Substitutions in an antibody Fv designed against a peptidase A2 domain-containing protein

The target, a peptidase A2 domain-containing protein from the Terrabacteria group, was represented by this sequence: MNTVIHLSNSDLPFIEIIVYYNNKSIRLPRVLIDTGSSSTILKLDLVEEIGLTVELDDVLGTISGVGGSEFVFFKTVDAIEINDFRIENFQVDIGTMNYGINIDGIIGMDFLLRARGIIDLNELILICK

The starting Fv was: VH: QITLKESGPTLVKPTQTLTLTCTFSGFSLADPNSINSWIRQPPGKALEWLASILGNDGNLYNPSLKSRLTVTKDTSKNQVVLTMTNMDPVDTATYYCARRVDGALAYWGQGTLVTVSS VL: DIQMTQSPSSLSTSVGDRVTITCRASQDIRKSLAWYQQKPGKAPKLLIYDASSLQSGVASRFSGSGSGTDFTFTISSLQPEDVATYFCQQYLTTLLTFGQGTKLEIK

Modelled complex:
Amino acid sequence: MNTVIHLSNSDLPFIEIIVYYNNKSIRLPRVLIDTGSSSTILKLDLVEEIGLTVELDDVLGTISGVGGSEFVFFKTVDAIEINDFRIENFQVDIGTMNYGINIDGIIGMDFLLRARGIIDLNELILICK
Amino acid sequence: QITLKESGPTLVKPTQTLTLTCTFSGFSLADPNSINSWIRQPPGKALEWLASILGNDGNLYNPSLKSRLTVTKDTSKNQVVLTMTNMDPVDTATYYCARRVDGALAYWGQGTLVTVSS
Amino acid sequence: DIQMTQSPSSLSTSVGDRVTITCRASQDIRKSLAWYQQKPGKAPKLLIYDASSLQSGVASRFSGSGSGTDFTFTISSLQPEDVATYFCQQYLTTLLTFGQGTKLEIK
Repeated sequence: MNTVIHLSNSDLPFIEIIVYYNNKSIRLPRVLIDTGSSSTILKLDLVEEIGLTVELDDVLGTISGVGGSEFVFFKTVDAIEINDFRIENFQVDIGTMNYGINIDGIIGMDFLLRARGIIDLNELILICK
Repeated sequence: QITLKESGPTLVKPTQTLTLTCTFSGFSLADPNSINSWIRQPPGKALEWLASILGNDGNLYNPSLKSRLTVTKDTSKNQVVLTMTNMDPVDTATYYCARRVDGALAYWGQGTLVTVSS
Repeated sequence: DIQMTQSPSSLSTSVGDRVTITCRASQDIRKSLAWYQQKPGKAPKLLIYDASSLQSGVASRFSGSGSGTDFTFTISSLQPEDVATYFCQQYLTTLLTFGQGTKLEIK
């Protein structure tokens, strides 16, 4: 399966995904491909529309970057879909993700490894097997 | 120098609504990495968590008090606001705001004693 | 709810003595445990986070240990200024719960 990688004005690689949770779905058109992230992260205020909200017994974690740490909570979504490719029962981090850039989420190494992903920067495509 | 300060009434009559404001200095509540909490302590008793606000959208409440509590954030004023309805004399306590850093409550306000009586 | 059970409820001992306070969680909280000191009329002060990490500016006589469900707080040599109530708090989940406290006094 191939999907087109869209480069931002800053040459950052974006793809579109669909997230499924509790018989609902949401389309996230600006998800950053980031091999520097061990985790896949979704933006809280977008995914709360399909019921991915913080709850009392959610475990909190932190993710760290050069600008500091961010709190996240962990959820297992029913599926993440990219075109015709689909991974079911996938754990994601949910965070506020207010970084001053317009992103809906991050696809990290956890997803890329499970998808057996190939990032082809020459053709600007992501291949999932 | 990060500081937190609670403000609001110190005396409230039964059935009235309590509104407390926590004003933050030394950092911005627009920073999405903040978790801010309200905690109370009745005289001589244990601390009780009331509510937390995570970023802009994640409000969490103590289940035993959830129907009575609302928290909001005003990033332009750098304030978090707690509203607690239908106050009763058993709600007499010192009310604290606090901020989580690396999971723990590293910053606390000085607290404000709220007395609920006729 | 994750309940935190703290022991003892009060303790009276002498300057220079070793003080030990325990905290038990009703379920595995990994290392998401903090210890606080509260003096009369004052806000709590964070001493220890992540079960064993000393907060900046806190005296080295304070220490913590444990993981999972059983945690220990220690003052290696009690000082007069350590008269206070000490309590644990879990923060593994979004719901925060506190131990009931240990009142520490000097004989």

The site centered on target residues 53–62, a loop running into a strand, together with the strand around Phe71 and the helix bearing Leu44, Asp45 and Glu48. It mixed hydrophobic and acidic side chains. Antibody residues carry the prefix H: (heavy) or L: (light), target residues carry none, and numbering is sequential along each chain. Structures and outcomes alike were computed rather than measured, each effect coming from a comparison of predicted interfaces. Every mutant was made from, and judged against, the best variant so far, termed the working design.

H:p.Gly58Arg, in CDR-H2, was predicted to boost binding and was carried forward. Glycine had only grazed Leu44 and Val54, whereas arginine formed a salt bridge with Glu48. Neighboring H:Asp57 also ceased to lie near Asp45 and Glu48, so relief of charge repulsion may have contributed.

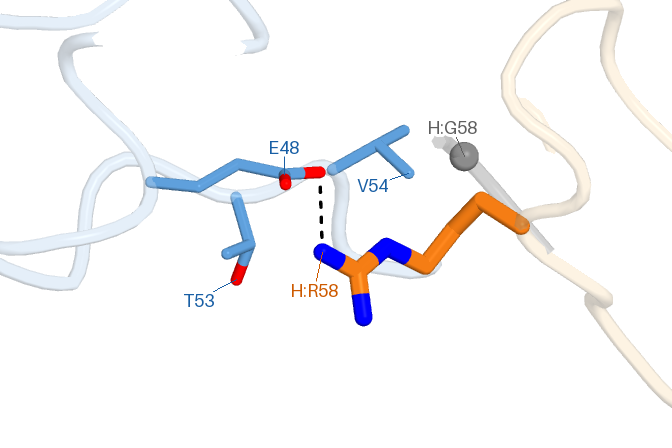
H:p.Gly58Arg is shown with the old side chain in gray, the new in orange, and target residues Glu48, Thr53 and Val54 in blue. Throughout, dashed lines are the polar contacts of just the one model drawn; some don't hold up in repeat predictions, and the text doesn't count them.

H:p.Arg58Asn left predicted binding about the same, so arginine stayed. Asparagine replaced the salt bridge with a hydrogen bond to Glu48 and rested against Leu44 and Val54, suggesting that a positive charge was dispensable.

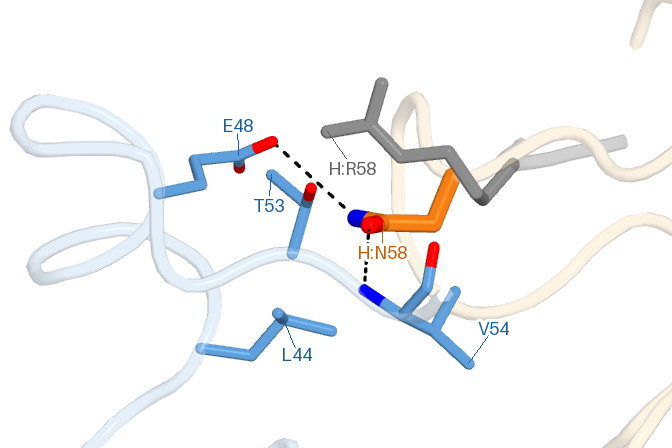
H:p.Arg58Asn is shown with Leu44, Glu48, Thr53 and Val54.

The CDR-H1 mutant H:p.Ile35Thr underperformed in silico and was dropped. Isoleucine had packed against Phe71, which the smaller, polar threonine scarcely reached. The loss of this hydrophobic contact was a likely cause, although two light-chain hydrogen bonds also disappeared.

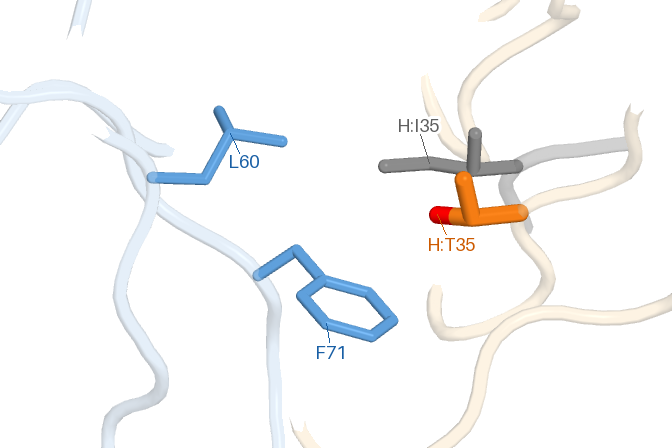
H:p.Ile35Thr appears beside Leu60 and Phe71.

L:p.Leu95Asp, in CDR-L3, was disfavored by the calculation. Both residues contacted Leu56, but aspartate set a charge against a hydrophobic side chain in an already acidic loop, probably a poorer match.

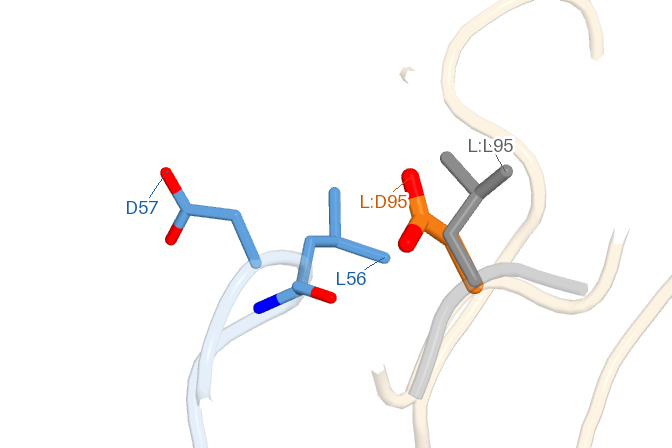
L:p.Leu95Asp is drawn with Leu56 and Asp57.

With the adjacent mutation L:p.Thr94Met, predicted binding was stronger, and this mutant became the working design. The threonine side chain had hydrogen-bonded to the backbone of Glu55 and Leu56. Methionine kept a main-chain bond to Leu56 and lay against Val54, Leu56 and Leu60. Reaching this hydrophobic cluster with a long, flexible side chain apparently outweighed the loss of the hydroxyl group.

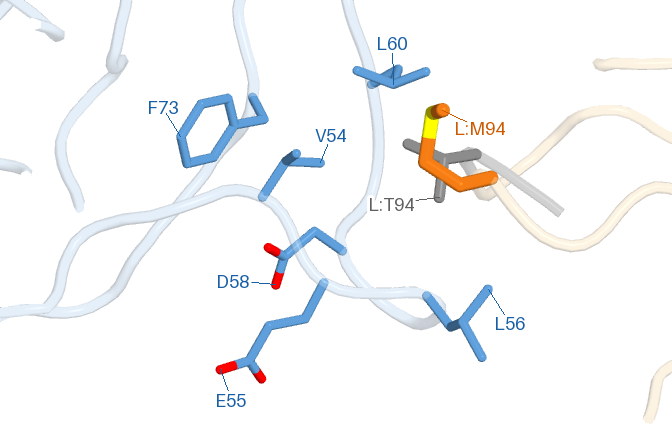
L:p.Thr94Met is shown among Val54, Glu55, Leu56, Asp58, Leu60 and Phe73.

L:p.Leu92Gly, also in CDR-L3, was predicted to diminish binding and was set aside. Leucine had packed against Val59 and made a main-chain hydrogen bond with Leu60, while glycine merely brushed Asp58 and Val59. L:Thr93 lost contacts too, consistent with a loosened loop.

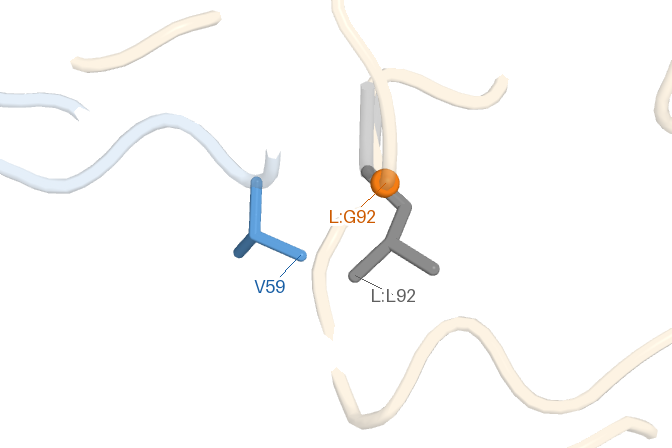
L:p.Leu92Gly appears next to Val59.

The calculation was indifferent to H:p.Leu60Asn in CDR-H2, and leucine was retained. Asparagine largely gave up the contacts with Val54, Glu55 and Leu56. Meanwhile, H:Arg58 gained packing against Leu44 and a salt bridge with Asp45, which may have compensated.

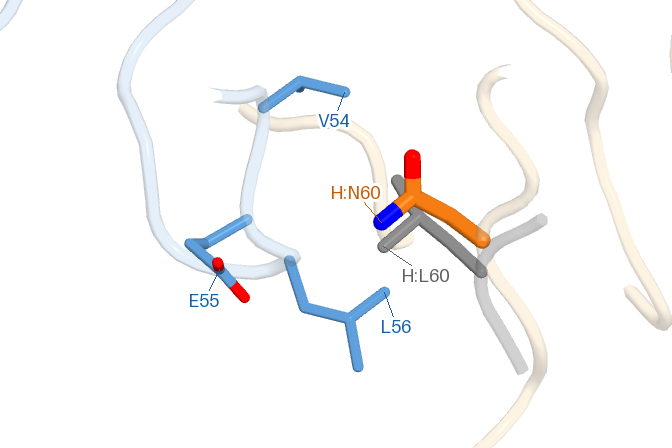
H:p.Leu60Asn is drawn with Val54, Glu55 and Leu56.

One position along, H:p.Tyr61Trp performed on a par with the working design in silico and was not adopted. Either aromatic residue made only marginal contact with Leu56, so the larger ring added nothing evident.

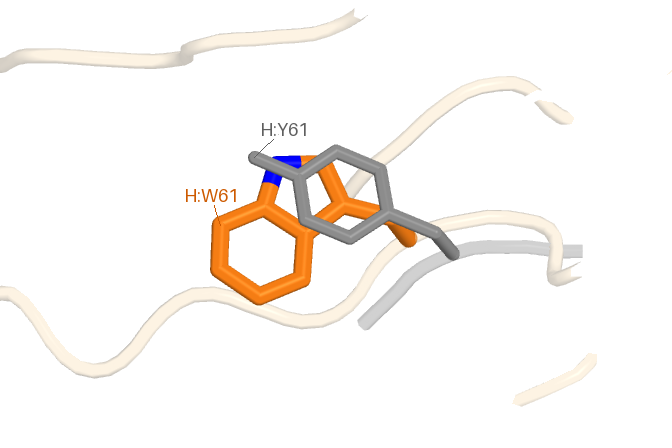
H:p.Tyr61Trp is shown with no target residue near enough to be drawn.

H:p.Gly103Val, in CDR-H3, made little difference to predicted binding, and glycine stayed. Glycine had lain at the fringe of Phe71, and valine found no consistent contact with the target.

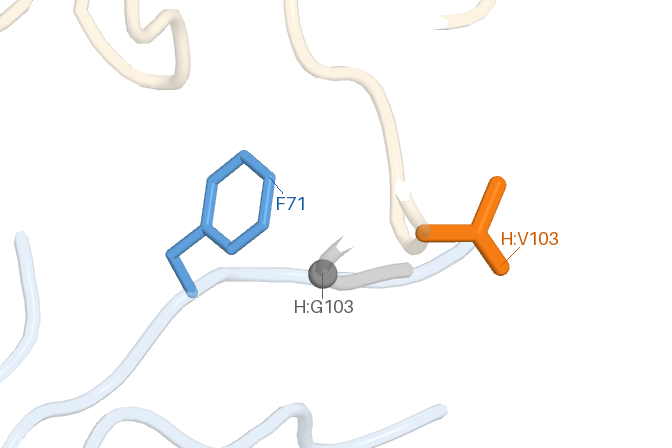
H:p.Gly103Val appears with Phe71.

H:p.Arg58Asn, now in the presence of L:Met94, was again neutral in the calculation and was not kept. In this background arginine lay against Thr53 and Val54 without a salt bridge, and asparagine offered alternative packing against Leu44 and Val54.

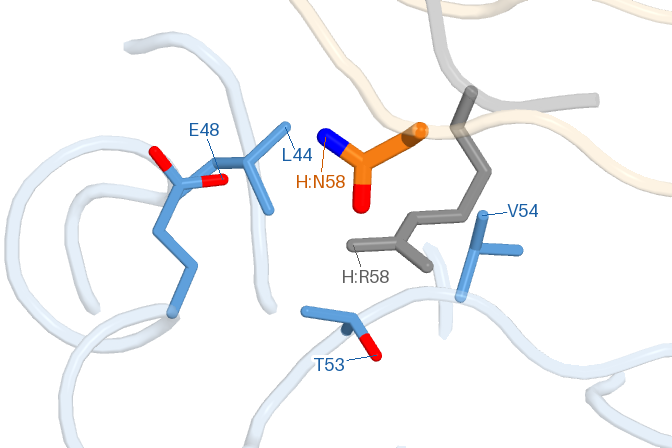
H:p.Arg58Asn is drawn with Leu44, Glu48, Thr53 and Val54.

Predicted binding was weaker with H:p.Leu60Asp, which was rejected. Of leucine's partners Val54, Glu55 and Leu56, aspartate retained only Leu56, and L:Met94 lost its hold on that residue. Since the similarly sized asparagine had been tolerated, the likely liability was a negative charge near the acidic loop.

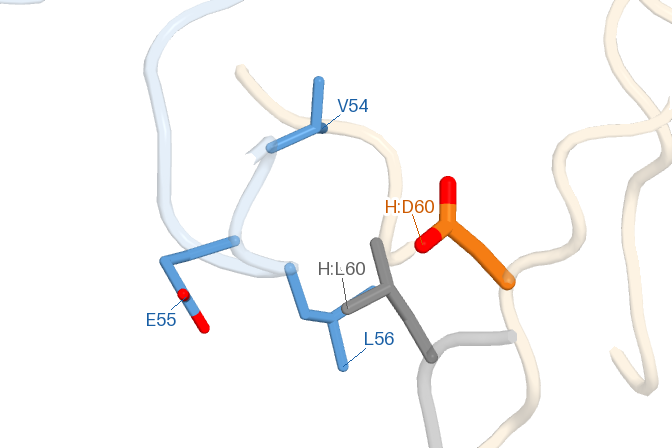
H:p.Leu60Asp is shown beside Val54, Glu55 and Leu56.

H:p.Arg58Tyr was neither favored nor disfavored by the calculation, leaving arginine in place. Tyrosine exchanged the contacts with Thr53 and Val54 for the helix, packing against Leu44 and Glu48 and hydrogen-bonding to Asp45 and Glu48. Quite different side chains capable of donating hydrogen bonds thus seemed to serve equally here.

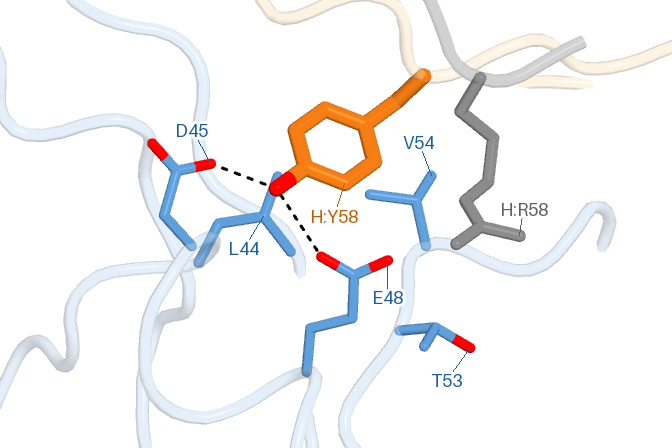
H:p.Arg58Tyr appears among Leu44, Asp45, Glu48, Thr53 and Val54.

The CDR-H3 mutant H:p.Gly103Leu outperformed the working design in silico and replaced it. Where glycine had hardly met Phe71, leucine packed against Leu60, Gly61, Thr62 and Phe71. In addition, H:Leu54 gained contact with Phe71, and H:Arg58 formed a salt bridge with Glu55 and a hydrogen bond to the Val54 backbone. The contrast with valine suggested that hydrophobicity helped only with enough length to reach the strands.

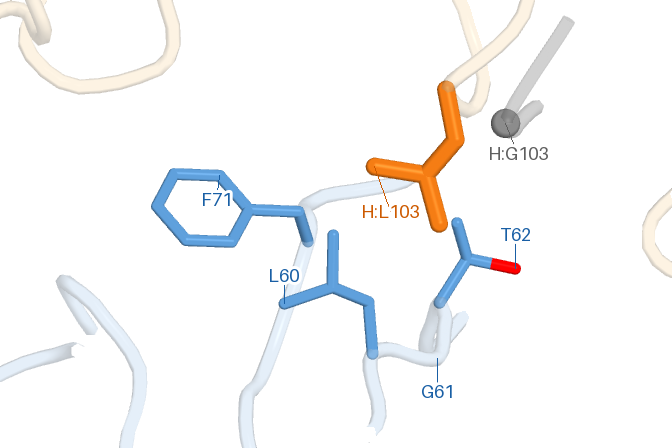
H:p.Gly103Leu is drawn with Leu60, Gly61, Thr62 and Phe71.

L:p.Leu92Tyr, in CDR-L3, was predicted to diminish binding and was discarded. Tyrosine preserved the contact with Val59 but lost the main-chain hydrogen bond with Leu60, and contacts shifted in both antibody chains. Glycine had lost the same bond, so leucine may have been better at holding the backbone in position.

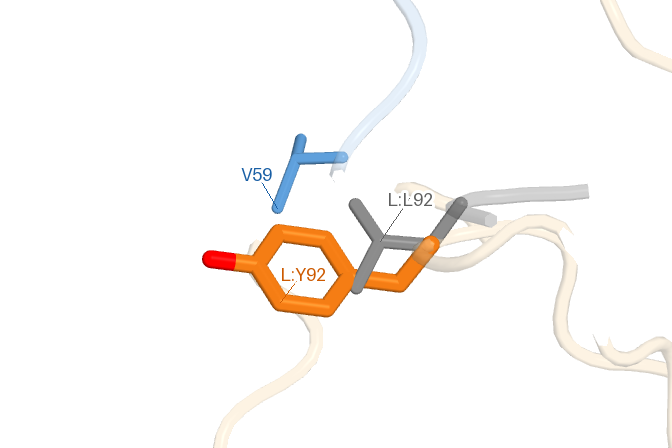
L:p.Leu92Tyr is shown next to Val59.

The best design overall combined H:p.Gly58Arg, H:p.Gly103Leu and L:p.Thr94Met. Its predicted binding was far stronger than that of the starting Fv, and its interface was modelled with confidence. Its sequence was: VH: QITLKESGPTLVKPTQTLTLTCTFSGFSLADPNSINSWIRQPPGKALEWLASILGNDRNLYNPSLKSRLTVTKDTSKNQVVLTMTNMDPVDTATYYCARRVDLALAYWGQGTLVTVSS VL: DIQMTQSPSSLSTSVGDRVTITCRASQDIRKSLAWYQQKPGKAPKLLIYDASSLQSGVASRFSGSGSGTDFTFTISSLQPEDVATYFCQQYLTMLLTFGQGTKLEIK

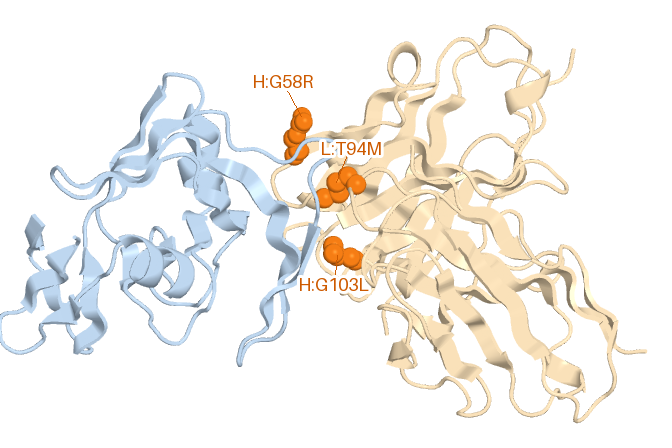
The whole final complex is shown with the target in pale blue, the Fv in pale orange, and side chains that differ from the start as orange spheres.

Taken together, the predictions favored a binder that covered the target's hydrophobic side chains while keeping added negative charge away from its acidic loop. In the light chain, this meant methionine at L:94 against Val54, Leu56 and Leu60, leucine at L:95 against Leu56, and leucine at L:92 with its main-chain bond to Leu60 intact. In the heavy chain, it meant nonpolar side chains long enough to reach Phe71, namely isoleucine at H:35 and leucine at H:103. Arginine was preferred to glycine at H:58, where asparagine and tyrosine did about as well, and H:60 accepted leucine or asparagine. The calculation argued against aspartate at H:60 or L:95, the smaller, polar threonine at H:35, and either glycine or tyrosine at L:92.